A tryptophan, grouped with isoleucines and a proline, marked the hydrophobic part of the binding site on the target, a DUF2147 domain-containing protein from Bacteriovoracales. A nanobody set a CDR3 phenylalanine against this patch. All structures here were modeled, so every effect on binding is a prediction rather than a measurement.

Target sequence: MLIRKISLIFTLLFFSLGAMADDDVKADDILGYWLTEEKTGVIHIQKGDDNRYFGEIVWVKDIHTGKAKERLDKENPDEKLRSRSILGLKNTWGFKFDGDDEWVDGSIYDPKSGKTYSAKMELDDRDELELRGYVGVPLFGKTTEWTREKSKVPAYMQKK

Starting nanobody, numbered sequentially rather than by an antibody scheme: EVQLVESGGGLVQPGGSLRLSCAASGFTLSDYRTSWVRQAPGKGLEWIGEISYSGTTYYNPSLKSLVTISRDNSKNTLYLQMNSLRAEDTATYYCTAHQSLFALDDEPIDYWGQGTTVTVSS

This is the structural model for those sequences.
Amino acid sequence: MLIRKISLIFTLLFFSLGAMADDDVKADDILGYWLTEEKTGVIHIQKGDDNRYFGEIVWVKDIHTGKAKERLDKENPDEKLRSRSILGLKNTWGFKFDGDDEWVDGSIYDPKSGKTYSAKMELDDRDELELRGYVGVPLFGKTTEWTREKSKVPAYMQKK
Amino acid sequence: EVQLVESGGGLVQPGGSLRLSCAASGFTLSDYRTSWVRQAPGKGLEWIGEISYSGTTYYNPSLKSLVTISRDNSKNTLYLQMNSLRAEDTATYYCTAHQSLFALDDEPIDYWGQGTTVTVSS
Repeated sequence: MLIRKISLIFTLLFFSLGAMADDDVKADDILGYWLTEEKTGVIHIQKGDDNRYFGEIVWVKDIHTGKAKERLDKENPDEKLRSRSILGLKNTWGFKFDGDDEWVDGSIYDPKSGKTYSAKMELDDRDELELRGYVGVPLFGKTTEWTREKSKVPAYMQKK
Repeated sequence: EVQLVESGGGLVQPGGSLRLSCAASGFTLSDYRTSWVRQAPGKGLEWIGEISYSGTTYYNPSLKSLVTISRDNSKNTLYLQMNSLRAEDTATYYCTAHQSLFALDDEPIDYWGQGTTVTVSS
């Protein structure tokens, strides 16, 4: 019986399927506190009433350390919004889990540039998030990598 | 104070290879995205590629087969390996350190080195 070829292929496919099943991402895995790549803020990703995900800025380094009393949304294209604090701002919204490993169709507002991007998120693992922002067709987008935290104050800023 | 210093430029024959270095001081390179950018004489800036703080690399598709970007965190240094060099690769090569999308501080978005010149000539 020449099942040897089929067994090897089946074993490799089974190993791949088993690894995917063990590492499969669930929609709610995106929830929680996320430290930005520059370690300057923490985003609290939450689930909205529409089963879409959004994020709020819940911690800002320069406010925490006292370097600034507040950080204002001063680059916002709407002049009326420029005096608001970025702390508490809903900066990401509209993300829908695609049923596989991405949260798509979302948006991110970047207060530093004042620009809003179409966006998607992906988990590299449970504690590492890649966000890609783009304008129009995403030939090449801008990326950022966030890391999971246990609370709104990130571990590197907590006294021990 | 922050500094990025490129080195390793010079004259090289067509088909040759060259490795550029970018030494960072005043900050930790792996806390930033870092990129190589070049400017040929009389031309605008051309992005070569970047490496994220976590080590993921991205390349200009037209250059991907010719270049490799790496970072040695223990030496706080970024590298650009270039192979099969052509006359059109003659340029000043810059390294940059820049923030990703969504930095929540008042620091400058990018820092630039002074550049190192590569001349590919037979």

The first candidate, Tyr53Phe in CDR2, was predicted to be neutral. Tyrosine had rested against target Glu37, and phenylalanine touched both Glu37 and Glu38. The hydroxyl seemed dispensable, and the starting design remained the running best.

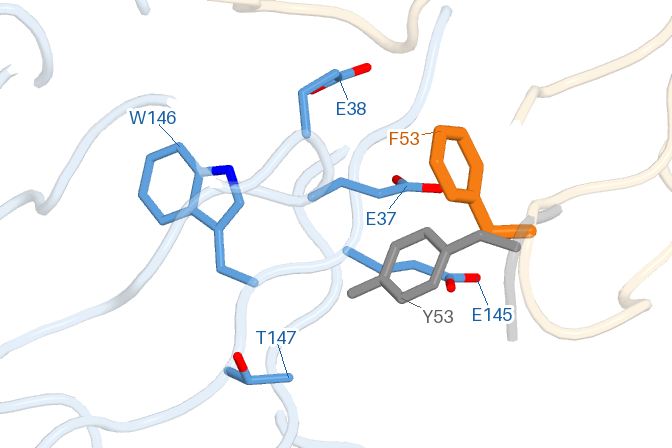
Tyr53Phe beside target Glu37 and Glu38, with the old side chain gray, the new one orange and target residues blue. These views use one predicted model apiece and draw its polar contacts as dashes; the text counts only contacts that most of the models share.

Gln99Asn, in CDR3, was predicted to impair binding. Glutamine had leaned on target Glu38 and hydrogen-bonded to Lys112. A shorter amide might not reach these partners, but the variant could not be placed reliably enough to tell.

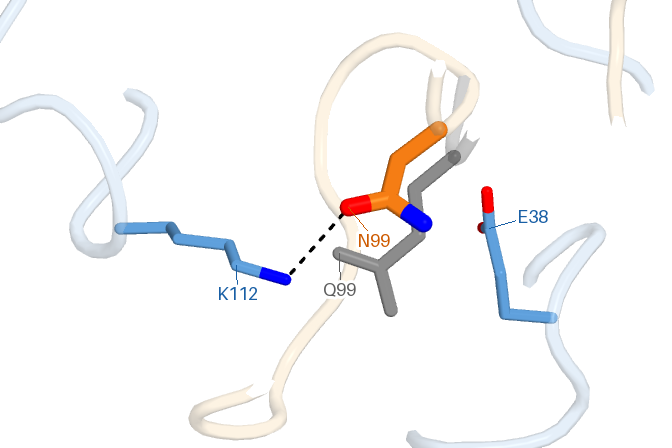
Gln99Asn with target Glu38 and Lys112.

With Tyr58His in CDR2, predicted binding was about unchanged. Tyrosine had only grazed target Glu130 and Glu145, and histidine found no lasting partner, so there was apparently little to lose. The mutation was not kept.

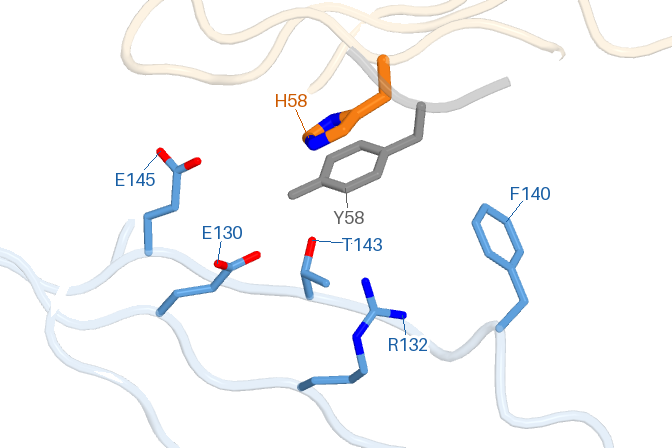
Tyr58His near target Glu130, Thr143 and Glu145.

The CDR2 mutation Tyr53Leu was predicted to bind far better and became the running best. Leucine lay against target Glu37 and Glu38, and its backbone formed a new hydrogen bond to Glu37. Binder Thr56 gained a hydrogen bond to target Glu145, while binder Gln99 stopped touching Glu38. Phenylalanine had also reached Glu38 without benefit, so the gain may have come from a smaller nonpolar side chain letting CDR2 settle into better hydrogen-bonding geometry.

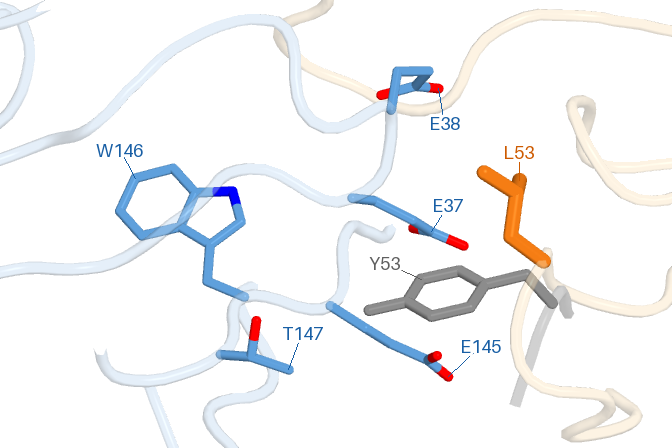
Tyr53Leu with target Glu37, Glu38 and Glu145.

Leu101Tyr, a CDR3 mutation on the Leu53 background, underperformed heavily in silico. Leucine had nestled among target Asp110, Tyr117, Lys142 and Thr144. Tyrosine kept the Lys142 contact and a backbone hydrogen bond to Thr144, but lost the main-chain pairing with Thr143. Binder Phe102 also lost contact with target Thr36, Ile43 and Ile57, suggesting that the bulky ring partly unseated its neighbor from the hydrophobic patch.

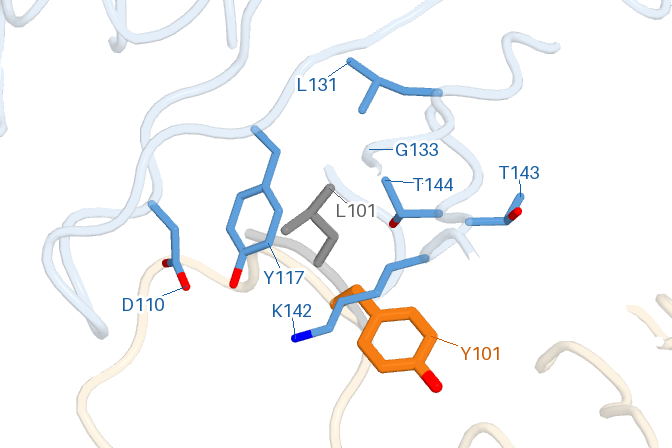
Leu101Tyr among target Asp110, Tyr117, Lys142 and Thr144.

Leu104Asp in CDR3 made the nanobody much less likely to bind, by the model. Leucine had covered target Thr40, Ile57, Ile86 and Pro111, with its backbone hydrogen-bonded to Thr40. No dependable binding geometry emerged for the variant, but burying a carboxylate against this largely nonpolar surface would plausibly be costly.

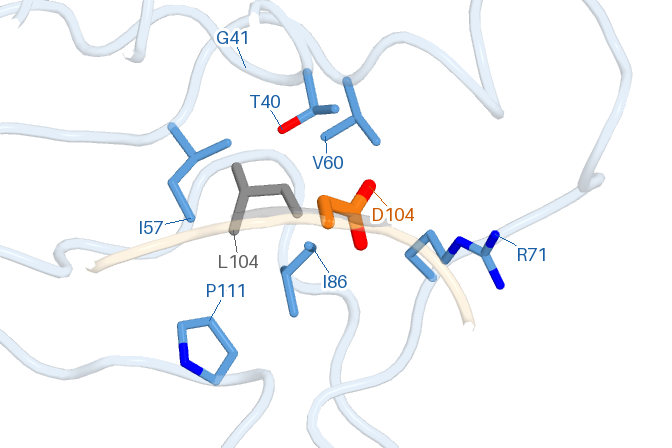
Leu104Asp with target Thr40, Ile57, Ile86 and Pro111.

The candidate carrying Leu53Ser was predicted to bind worse. Serine kept the backbone hydrogen bond to target Glu37 and added one from its hydroxyl, but did not reach Glu38, which binder Gln99 touched again. The extra polar bond apparently could not replace leucine's packing against the glutamates.

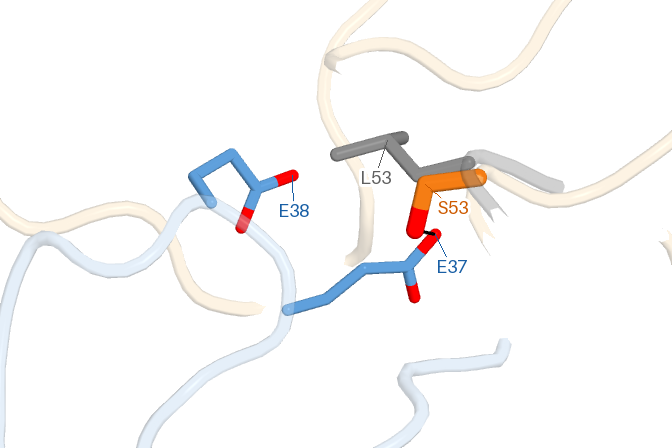
Leu53Ser beside target Glu37 and Glu38.

In CDR1, Arg33Asn was predicted to be strongly deleterious. Arginine had formed a salt bridge with target Glu37 and lain along Thr143, whereas the short, neutral asparagine hardly reached Glu37. Binder Ser52 and Thr56 also lost their hydrogen bonds to target Glu145, and binder Leu101 its main-chain pairing with Thr143. The long cation probably both matched this acidic region and steadied the neighboring loops.

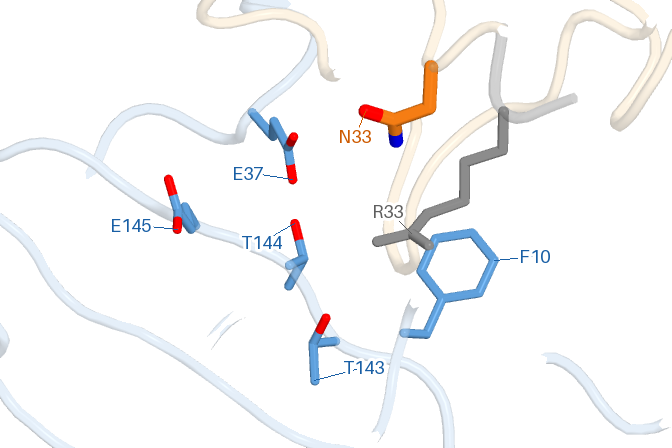
Arg33Asn with target Glu37, Thr143 and Glu145.

Ser100Gly, in CDR3, underperformed the running best in silico. The serine hydroxyl had hydrogen-bonded to target Glu37, Glu38 and Thr144, and glycine retained only a backbone bond to Glu38. Hydrogen bonds from binder Leu53, Thr56 and Leu101 disappeared too, as though the serine helped hold the wider interface in register.

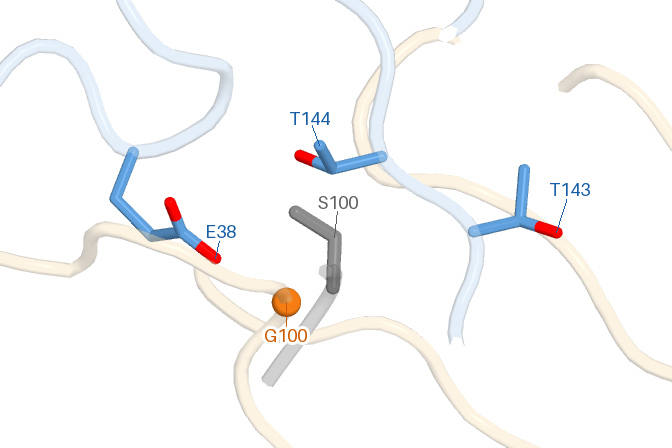
Ser100Gly near target Glu38, Thr143 and Thr144, with the old binder laid onto the new pose.

Ser100His was predicted to impair binding severely. It replaced the hydroxyl tucked among target Glu37, Glu38 and Thr144 with an imidazole ring. The ring may have been too large for that space, although the variant's placement was too uncertain to show it.

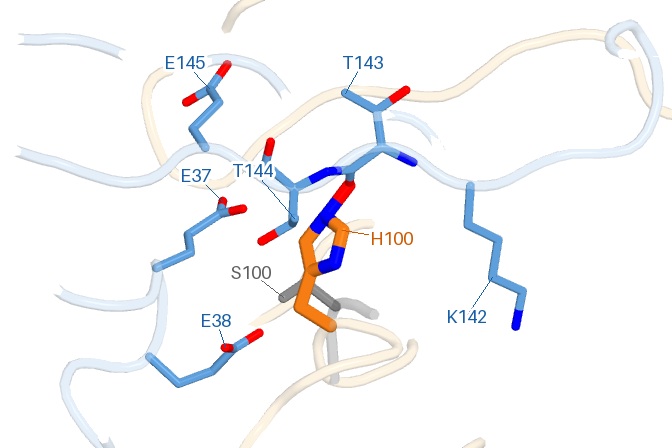
Ser100His among target Glu37, Glu38 and Thr144.

Asp106Trp, in CDR3, outperformed the running best in silico and was carried forward alongside Leu53. Aspartate had formed salt bridges with target Lys67 and Arg71, but sat close to the like-charged Asp62. Tryptophan instead spread across target Val60, Arg71, Ile86 and Lys112. Broader packing and relief of repulsion probably outweighed the lost ion pairs.

Other contacts shifted as well. Binder Tyr58 gained a hydrogen bond to target Glu130, and framework Pro61 met target Phe140. Binder Arg33 lost its packing against target Glu37 and Thr143, as did binder Leu101 against target Asp110.

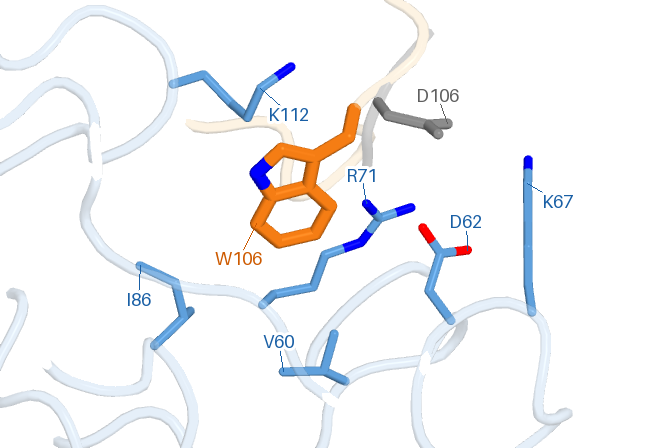
Asp106Trp with target Val60, Asp62, Lys67, Arg71, Ile86 and Lys112.

Adding Ala103Ser in CDR3 left the nanobody about as likely to bind, by the model. Either side chain touched target Glu38, and the hydroxyl added no hydrogen bond to the target. Binder Asp105 gained contact with target Thr40, while binder Leu101 lost its backbone bond to Thr144 and binder Trp106 its contact with Val60. Alanine was retained.

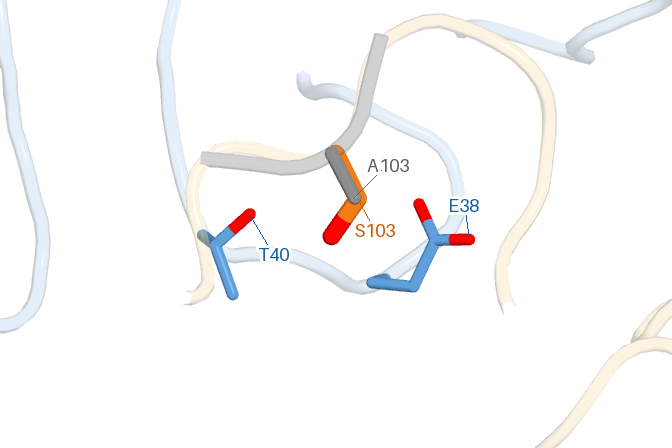
Ala103Ser beside target Glu38 and Thr40.

Trp106Glu was predicted to be deleterious. Glutamate formed salt bridges with target Arg71 and Lys74 but gave up the indole's contacts with Val60, Ile86 and Lys112. Binder Arg33, Leu101 and Leu104 regained some packing, though Arg33 lost a hydrogen bond to target Thr143. Both acidic residues had now trailed tryptophan, suggesting that this spot rewarded surface coverage over charge pairing.

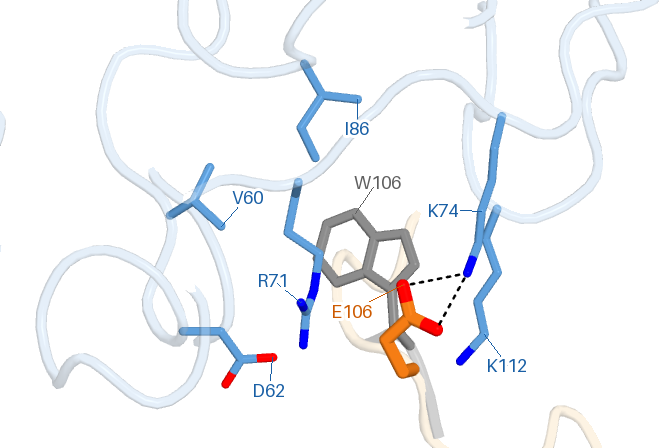
Trp106Glu with target Val60, Arg71, Lys74, Ile86 and Lys112.

The Ser100Gln candidate was predicted to bind far worse. In the running best, serine had hydrogen-bonded to target Glu38 and Thr144. Glutamine's amide could in principle do likewise, so its length was the likelier problem, but there was no trustworthy pose to confirm this.

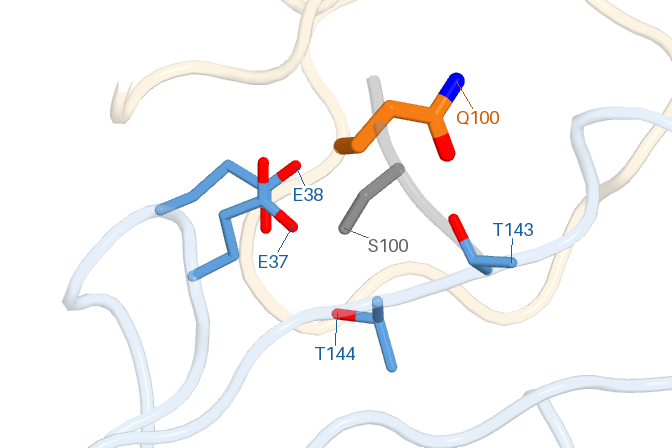
Ser100Gln near target Glu37, Glu38 and Thr144, with the variant laid onto the earlier design's pose.

With Ser100Leu, binding became far less likely, by the model. Leucine had no hydroxyl to offer target Glu38 and Thr144, and its own contacts could not be assigned with confidence. Since glycine had been less damaging than histidine, glutamine or leucine, added bulk seemed to cost more than losing the hydroxyl alone.

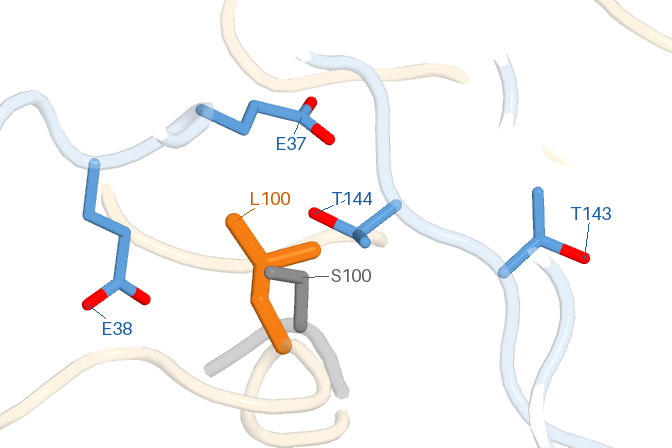
Ser100Leu among target Glu37, Glu38 and Thr144.

Leu53Lys underperformed by a wide margin in silico. Lysine touched target Glu37 and hydrogen-bonded to its backbone, but formed no salt bridge despite the acidic surroundings. Leucine's own backbone bond to Glu37 and its Glu38 contact were lost, along with the bond from binder Thr56 to target Glu145. Fit appeared to matter more here than complementary charge.

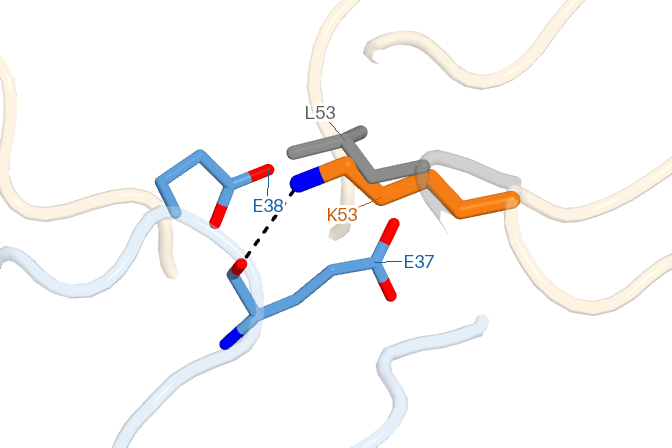
Leu53Lys beside target Glu37 and Glu38.

The best design overall combined Tyr53Leu and Asp106Trp. It was predicted to bind far better than the starting nanobody, and its interface was modeled with confidence.

Final sequence: EVQLVESGGGLVQPGGSLRLSCAASGFTLSDYRTSWVRQAPGKGLEWIGEISLSGTTYYNPSLKSLVTISRDNSKNTLYLQMNSLRAEDTATYYCTAHQSLFALDWEPIDYWGQGTTVTVSS

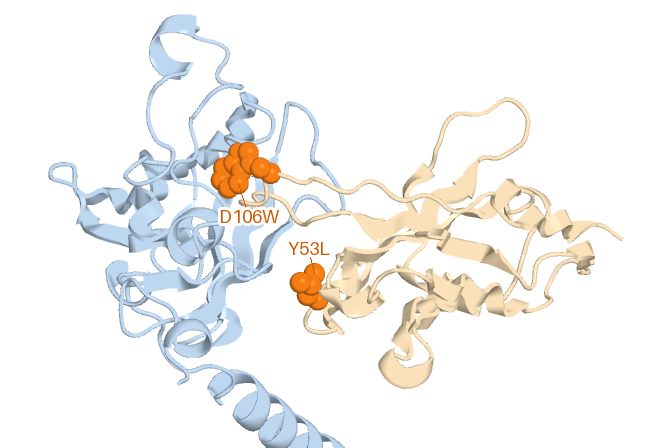
The whole final complex, with the target pale blue, the binder pale orange and the mutated side chains Leu53 and Trp106 as orange spheres.

Against this target, the predictions favored a CDR3 built around hydrophobic side chains. Binder Phe102, which was never varied, sat against target Ile43, Ile57, Ile108, Pro111 and Trp146. Leucines suited binder positions 101 and 104, and a broad aromatic at 106 covered target Val60 and Ile86. Position 100 called for a small hydrogen-bonding residue, with serine the best of those tried.

At the acidic part of the site, the predictions favored binder Arg33 paired with target Glu37, and a compact nonpolar leucine at binder position 53. Binder Ser52, Ser54, Thr56 and Tyr58 supplied hydrogen bonds to target Glu145, while the single mutations tried at positions 58 and 103 made little difference.

The binder changes to avoid, by the model, were bulk or glycine at 100, tyrosine at 101, an acid at 104 or 106, and shortening Arg33 or Gln99 to asparagine. At 53, aromatics, serine and lysine all trailed leucine. An opposite charge nearby on the target was not enough to justify a charged side chain: at both 53 and 106, a well-fitting hydrophobic residue was predicted to bind better.